Designing an antibody Fv against a Leptospira STAS domain protein

The target is a STAS domain protein from Leptospira: MSLEIKVSELGQKNSRPIFHLELSGEASIYFVLDWKSKIQSLLDKNPIRIEIDTSSLEKVDSSFVQSLILLKKDSLDRSWDLAILNHPKCLLEFYDLYGLIGFFQDRIRISKKDSSEFKFSYGLEKV

The starting Fv, numbered sequentially along each chain, is: VH: QVQLVQSGAEVKKPGASVKVSCKASGYIFANHQLHWVRQAPGQGLEWMGYILAKKGEIKYNEKFRGKATMTSDTSASTAYMELSSLRSDDTAVYYCARTLSEFYYLYYWGQGTTVTVSS VL: DIVMTQSPSTLSASVGDRVTITCKASQDVDDLLAWYQQKPGKAPKLLISDADVLLSGVPSRFSGSGSGTEFTLTISSLQPDDFATYFCQQALEAPATFGQGTKLEIK

This is the structural model for those sequences.
């Protein structure tokens, strides 16, 4: 199982593109260099926002999560917007383990069934 | 390319039911919310709810609770909406639409299905 | 539910005019506001997301602005193809709610 990345340009703001990335398969140390290379090619186009749709990820590891952390730091340092979307359970397990909800500040939707499987309690209210 | 193709127009009598379909292609159907929106003749748009098959999640606008039943067949990449106990004020065009995130931006729309309820 | 109120309900303008449609939300929706265009017999088309993000394929004469509770859609130089009904929609929370629409008549 490999990592597949589908890129769409959704629109623009202030003449800077907004990219939407749909990830599927395995986002792990075995594919993280391909992932980093793809994201850098998009960053070179000076986007105002990158959306990463993680809904179809079947497996993630700490190397992928660390790449997201670094990408978020870059977005804050260089004033562009990162959004992680449609979090799968495998990614939420890392968010719970490392306490990352407040760091990313993305809206997370979780079912009442799934909420009992995680220890994080803030950042989830209302939704 | 993302496409949502809906079933054809329906003419029904009061008291009957109707089931509208929305076949999705160009993305992984089960992993994304599939929304339903209605538009009565000469009227605005009303959000009816969504289904998210992967999480077993269905959310209804309370206005349509009991009137609409949303289901899906993941193997056919198809969402369904059944309207029961039809009345003349259920006459409308019914659209399916897809979001890309947890926010309610409807990026892709089906062509609409006209349901006419007349005696 | 968040009530969305558009004005005007009908707007008549000539080709080349600058037109503005306004939308008010009954409570703060941040910038989570969409604009749709609908032509007779067709599905709505998303023009603007996040109040001011112009979707790919939408002509640059369309722009959006606003935050909180007040939003505008502007067409800088009206073209014959812009005859349609326009809807705002808050994208923050369920139930997603739309304005009642603005019918733009070109004449």
């Amino acid at each position: 199982m490999s990592l597949e990345i589908k890129v769409s340009e959704l629109g623009q703001k202030n003449s800077r593109p907004i990219f939407h990335l749909e990830l599927s398969g395995e986002a792990s140390i075995y594919f993280v260099l391909d992932w980093k290379s793809k994201i850098q090619s998009l960053l070179d186009k000076n986007p105002i926002r990158i959306e990463i749709d993680t809904s179809s990820l079947e497996k993630v590891d700490s190397s992928f999560v660390q790449s997201l952390i670094l990408l978020k730091k870059d977005s804050l340092d260089r004033s562009w917007d990162l959004a992680i979307l449609n979090h799968p359970k495998c990614l939420l397990e890392f968010y719970d383990l490392y306490g990352l909800i407040g760091f990313f500040q993305d809206r997370i939707r979780i079912s009442k069934k799934d909420s009992s499987e995680f220890k994080f309690s803030y950042g989830l209210e209302k939704v | 390319q993302v496409q949502l193709v809906q079933s054809g127009a329906e003419v029904k009598k009061p008291g009957a039911s109707v089931k509208v379909s929305c076949k999705a292609s160009g993305y992984i159907f089960a992993n994304h919310q599939l929304h339903w929106v209605r538009q009565a003749p000469g009227q605005g748009l009303e959000w009816m709810g969504y289904i998210l098959a992967k999480k077993g999640e269905i959310k209804y606008n309370e206005k349509f609770r009991g009137k609409a039943t949303m289901t899906s067949d993941t193997s056919a990449s198809t969402a369904y909406m059944e309207l029961s106990s039809l009345r003349s004020d259920d006459t409308a065009v019914y659209y399916c639409a897809r979001t890309l995130s947890e926010f309610y931006y409807l990026y892709y729309w089906g062509q609409g299905t006209t349901v006419t309820v007349s005696s | 539910d968040i009530v969305m109120t558009q004005s005007p309900s009908t707007l008549s303008a000539s080709v080349g005019d600058r037109v503005t449609i306004t939308c008010k939300a009954s409570q703060d929706v941040d910038d989570l506001l969409a604009w749709y265009q609908q032509k007779p017999g067709k599905a709505p088309k998303l023009l603007i997301s996040d109040a001011d993000v112009l979707l790919s394929g939408v002509p640059s004469r369309f722009s959006g602005s606003g935050s909180g509770t007040e939003f505008t859609l502007t067409i800088s130089s009206l073209q014959p193809d812009d005859f349609a009904t326009y809807f705002c929609q808050q994208a923050l929370e369920a139930p997603a709610t739309f304005g009642q629409g603005t019918k733009l008549e070109i004449k």

All structures and binding outcomes here are computed predictions, and none has been measured.

The first candidate combines heavy-chain G26Q and Y104N with light-chain D52F and L54Y. In the starting design, our baseline, G26 and L54 hydrogen-bond through their backbones to target K6 and Q12, Y104 bonds to target R109, and D52 forms a salt bridge with target K13. The binder with these replacements is predicted to underperform the baseline by a wide margin. No reliable binding pose emerges. Losing the salt bridge may contribute, but no single replacement can be blamed.

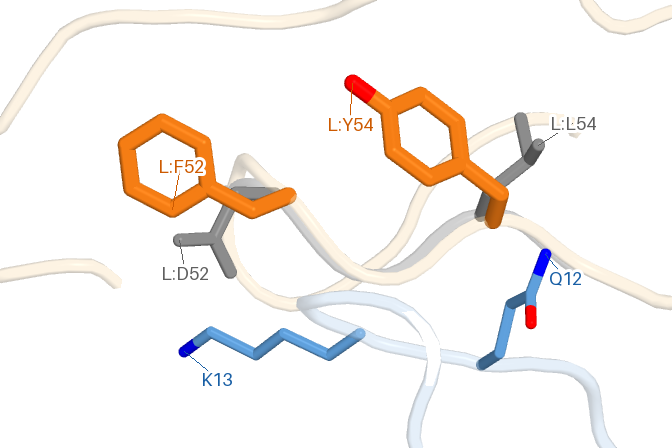
Light-chain L54Y and D52F near target Q12 and K13, with old side chains gray, new ones orange and target residues blue. These views use one predicted model apiece and draw its polar contacts as dashes; only those that persist from model to model count as bonds in the text.

Next come heavy-chain S101W and F103Y with light-chain V53Y and E93D. S101 rests against target L85, F103 against target R107, and V53 against target K13 and I18, while E93 has no lasting contact. Predicted binding worsens sharply. The Fv cannot be placed with confidence, perhaps because the larger aromatic side chains crowd the interface.

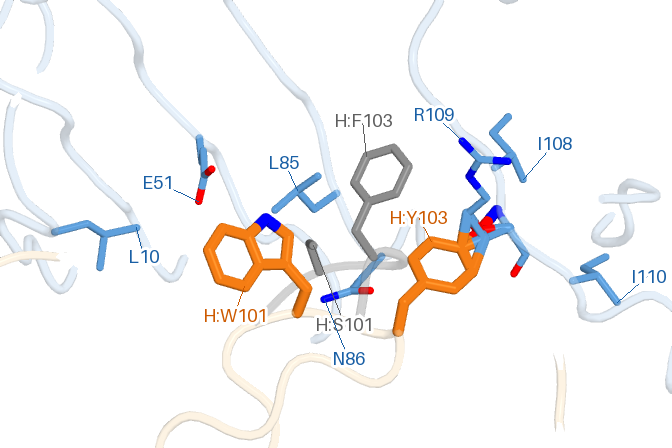
Heavy-chain S101W and F103Y, with target residues including L85, N86 and R109.

Another candidate makes four heavy-chain replacements: F29L, Q33R, S101G and Y104P. F29 has no stable contact, Q33 grazes target R109, S101 meets target L85, and Y104 packs and bonds with R109. Together these changes disfavor modelled binding. The pose shifts, P104 lets go of R109, and heavy-chain L100 and E102 lose their hydrogen bonds to target N86. Proline may distort CDR-H3, though its effect is not isolated.

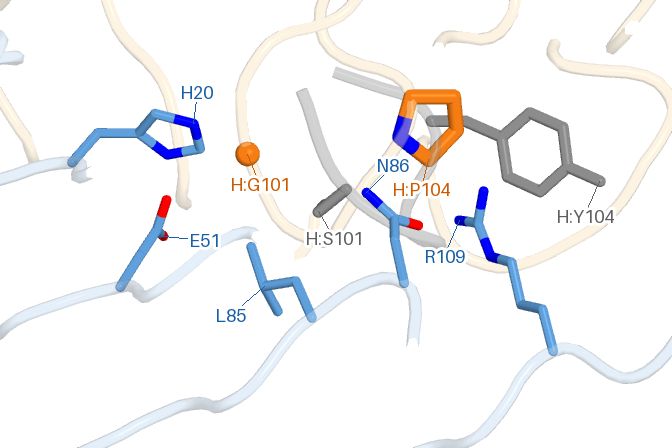
Heavy-chain S101G and Y104P near target H20, E51, L85, N86 and R109.

Heavy-chain E102I alters a CDR-H3 glutamate that hydrogen-bonds to the backbone of target N86 and both packs and bonds with target R109. As for this replacement, the Fv is predicted to bind more loosely. Isoleucine lies against target R107 and R109, but the hydrogen bonds are gone. Nonpolar packing seems a poor substitute for an acidic group beside these arginines.

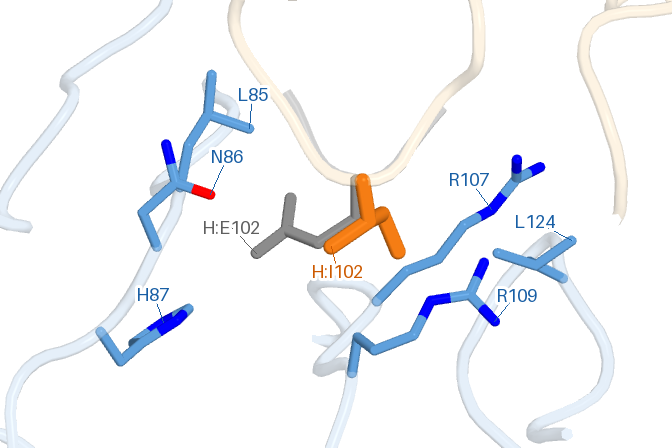
Heavy-chain E102I, with target residues including N86, R107 and R109.

In the same loop, heavy-chain L100N replaces a leucine that packs against target L10 and H20 and bonds through its backbone to target N86. Owing to this replacement, the modelled complex weakens greatly. No dependable pose remains. Asparagine is similar in size but polar, which suggests that hydrophobic packing here anchors the loop.

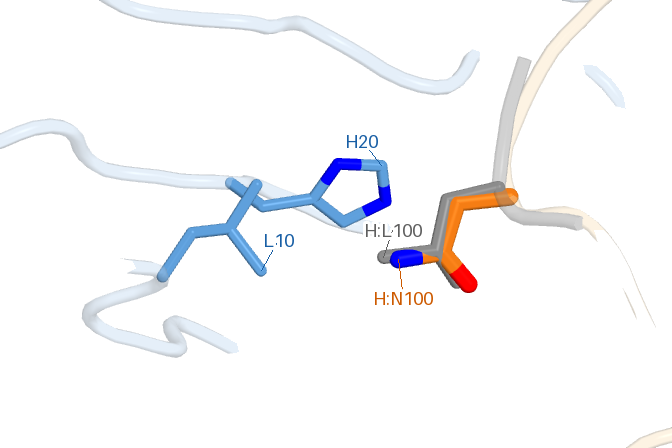
Heavy-chain L100N beside target L10 and H20.

Heavy-chain Q33E puts a negative charge in CDR-H1, where glutamine only brushes target R109. Taken alone, this variant is expected to bind far less tightly than the baseline. Its pose is uncertain, and the faint original contact does not explain so large a loss. A nearby arginine does not guarantee that an acid will help.

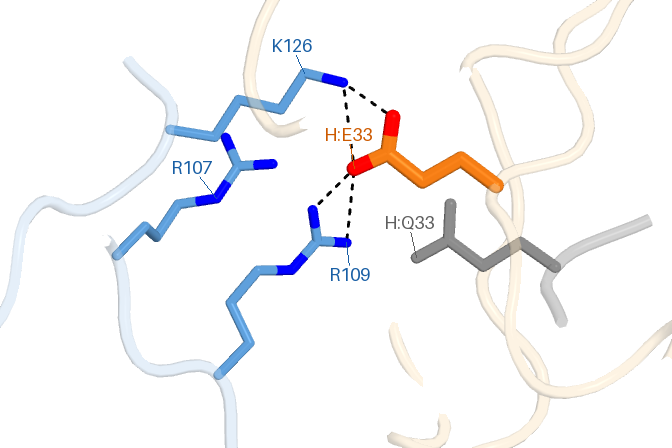
Heavy-chain Q33E with target R107, R109 and K126.

Also in CDR-H1, heavy-chain I28L changes a residue in glancing contact with target S56. The binder with I28L roughly matches the baseline in predicted binding and is not kept. Leucine grazes S56 just as isoleucine does, as might be expected of similar nonpolar side chains.

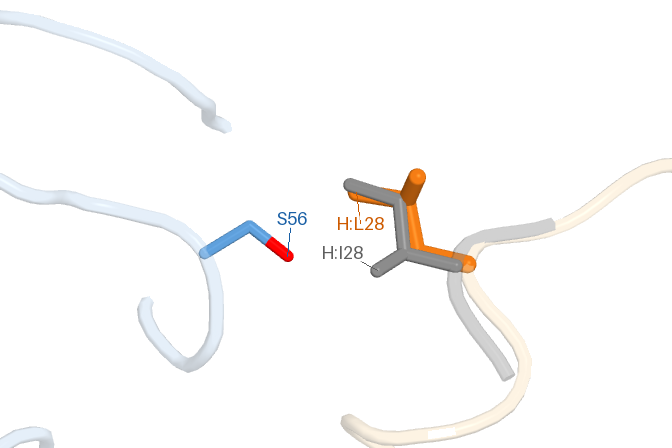
Heavy-chain I28L beside target S56.

Heavy-chain K55D reverses a charge in CDR-H2, where lysine lightly contacts target H87 and R109. Predicted binding improves, and K55D joins the baseline. Aspartate settles against target S111. The likely benefit is electrostatic, since a positive charge near R109 gives way to a negative one.

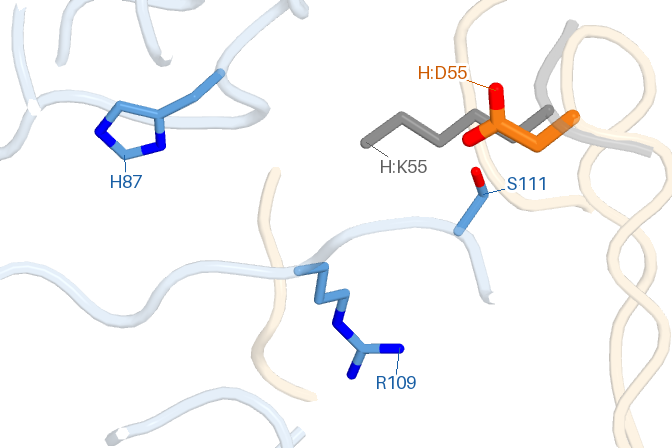
Heavy-chain K55D with target H87, R109 and S111.

On this baseline we examine heavy-chain S101G, F103L and Y104P with light-chain L55M. The original heavy-chain residues contact target L85, R107 and R109 respectively, while L55 skims target L10 and G11. This set strongly disfavors predicted binding. M55 now packs against L10 and heavy-chain N31 gains a bond to target S55, but the pose moves and L103 and P104 disengage. Heavy-chain Y50 and K54 lose hydrogen bonds, and heavy-chain L100 leaves target H20. A reshaped CDR-H3 is again a plausible cause.

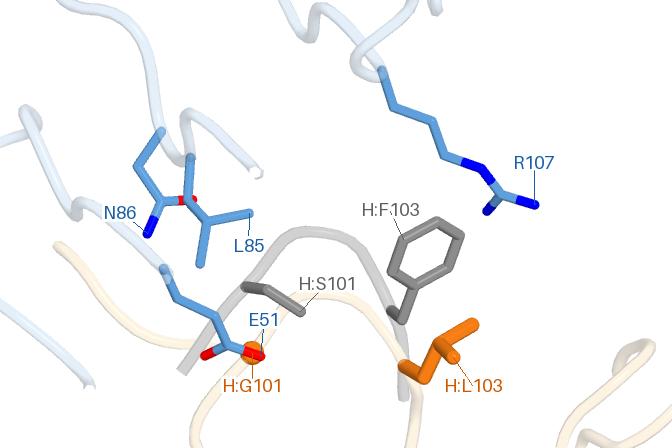
Heavy-chain S101G and F103L near target E51, L85, N86 and R107.

Now consider heavy-chain S101G by itself, removing the side chain that rests on target L85. In this case, the Fv is predicted to bind more tightly, and S101G is carried forward. Glycine only brushes target L85 and N86, so added contact does not explain the gain; it may let the loop adopt an easier backbone shape. The earlier losses in sets containing S101G probably arise from its companions.

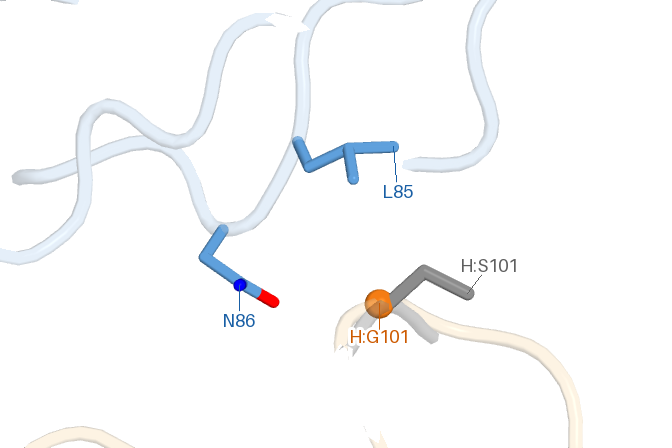
Heavy-chain S101G beside target L85 and N86.

Light-chain L55M is also tried singly, at the CDR-L2 position that skims target L10 and G11. Owing to L55M, the computed complex weakens, so the baseline is unchanged. Methionine makes the same faint contacts, while heavy-chain E102 loses its bond to the backbone of target N86. The cost may therefore be indirect.

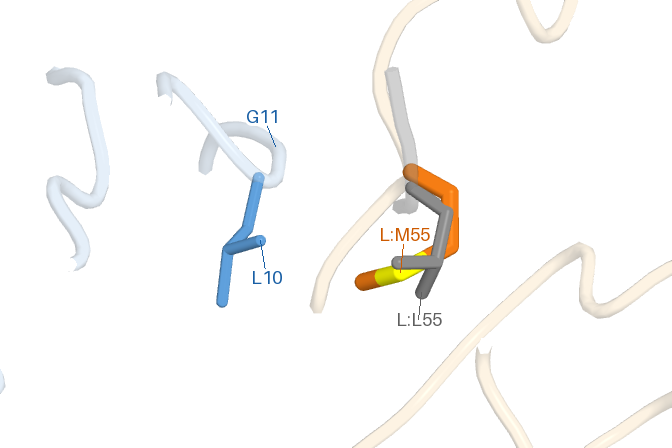
Light-chain L55M beside target L10 and G11.

The next candidate joins heavy-chain K54Q, E57L and E102A with light-chain L92W. K54 grazes target S55, and E57 forms a salt bridge with target R109 and touches target V127. E102 engages target N86, R107 and R109, and the L92 backbone bonds to R107. Taken as a whole, this variant is expected to bind far less tightly than the baseline. No trustworthy pose is found. Removing acids that face arginines is a reasonable but unisolated explanation.

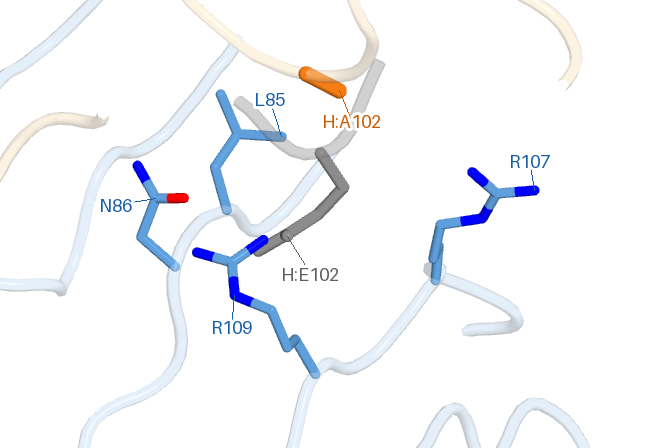
Heavy-chain E102A laid onto the earlier design's pose, with target L85, N86, R107 and R109.

Light-chain S56L replaces a CDR-L2 serine that hydrogen-bonds to the backbone of target E9, L10 and G11. The binder with S56L is predicted to be about level with the baseline, and serine stays. Leucine retains the backbone-to-backbone bond with L10 and packs against E9, which may offset the loss of the hydroxyl's bonds.

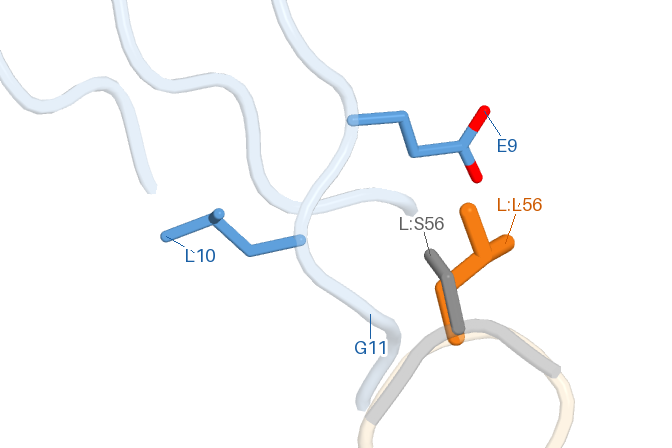
Light-chain S56L along target E9, L10 and G11.

Heavy-chain I28N and F103Y are next combined with light-chain D30G and L55M. I28 grazes target S56, F103 leans on target R107, D30 has no persistent contact, and L55 skims target L10 and G11. Modelled binding improves, and all four enter the baseline. N28 hydrogen-bonds to S56, Y103 keeps the packing on R107, and the backbone of heavy-chain E102 gains a bond to R107. Contacts at the two light-chain positions are unchanged. The new bonds may explain the gain, but no replacement earns individual credit, and L55M is unfavorable alone.

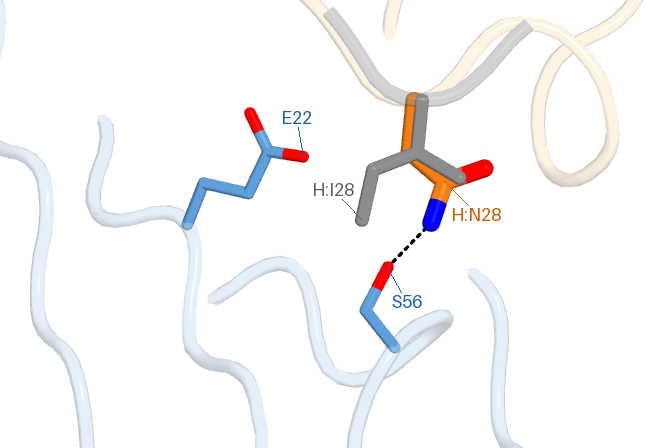
Heavy-chain I28N with target E22 and S56.

Another set comprises heavy-chain Q33Y, E57W and E102W with light-chain L92E. Q33 brushes target R109, E57 and E102 now both form salt bridges with it, and the E102 and L92 backbones bond to target R107. These replacements in the binding region strongly disfavor predicted binding. Y33 bonds to R109, and the tryptophans pack broadly over R109 and its surroundings, but those salt bridges and backbone bonds vanish. Extra aromatic contact apparently cannot make up for them.

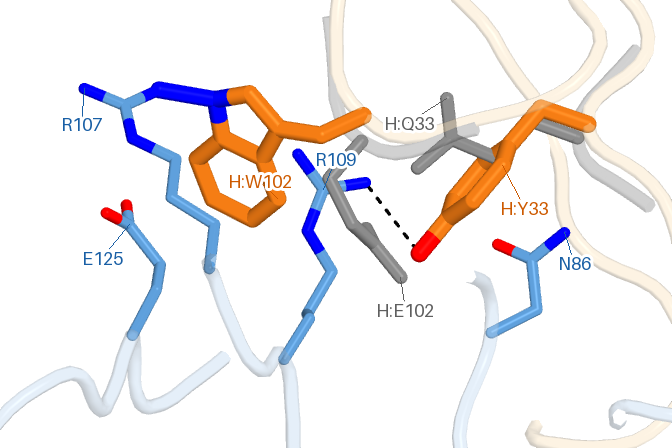
Heavy-chain E102W and Q33Y near target N86, R107, R109 and E125.

Light-chain A94V enlarges a CDR-L3 residue with no sustained target contact. With this replacement, the Fv is predicted to bind more loosely, and alanine stays. Valine does not engage the target either, yet heavy-chain L100 loses its bond to target N86, heavy-chain E102 its salt bridge to target R109, and heavy-chain Y103 its packing on target R107. The branched side chain may nudge CDR-H3 out of position.

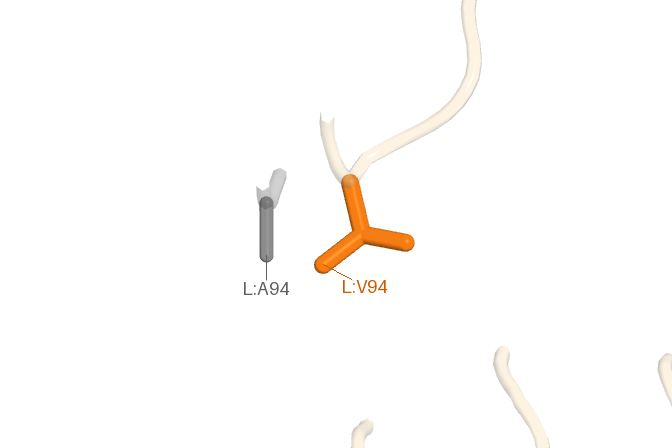
Light-chain A94V, with no target residue close enough to be drawn.

The best design overall carries heavy-chain I28N, K55D, S101G and F103Y with light-chain D30G and L55M. It has a confidently modelled interface and is predicted to bind far better than the start: VH: QVQLVQSGAEVKKPGASVKVSCKASGYNFANHQLHWVRQAPGQGLEWMGYILAKDGEIKYNEKFRGKATMTSDTSASTAYMELSSLRSDDTAVYYCARTLGEYYYLYYWGQGTTVTVSS VL: DIVMTQSPSTLSASVGDRVTITCKASQDVGDLLAWYQQKPGKAPKLLISDADVLMSGVPSRFSGSGSGTEFTLTISSLQPDDFATYFCQQALEAPATFGQGTKLEIK

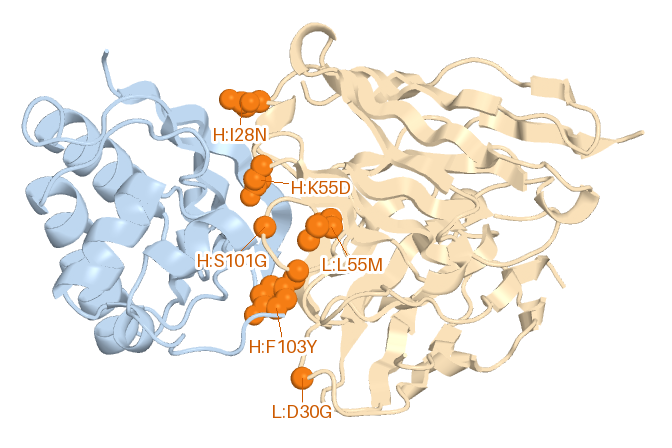
The whole final complex, with the target pale blue, the binder pale orange and side chains that differ from the start as orange spheres.

The predictions favor acidic side chains around target R109, where heavy-chain D55, E57 and E102 all form salt bridges in the final model. They also favor a hydrophobic leucine at heavy-chain 100 against target L10 and H20, followed by glycine at 101. Aromatic residues at heavy-chain 103 and 107 cover target R107 and L10, while polar heavy-chain N28, N31 and H32 bond to the target patch around D53 and S56.

On the light-chain side, the favored design keeps acidic D52 paired with target K13, compact V53 against target K13 and I18, and backbone bonds from L54, S56 and L92 to target Q12, L10 and R107. Light-chain 56 accepts either serine or leucine.

The predictions argue against asparagine at heavy-chain 100, a nonpolar residue at heavy-chain 102, glutamate at heavy-chain 33 and valine at light-chain 94. Proline at heavy-chain 104 and bulky aromatics in place of salt-bridging acids also look best avoided, although that evidence comes only from combined replacements.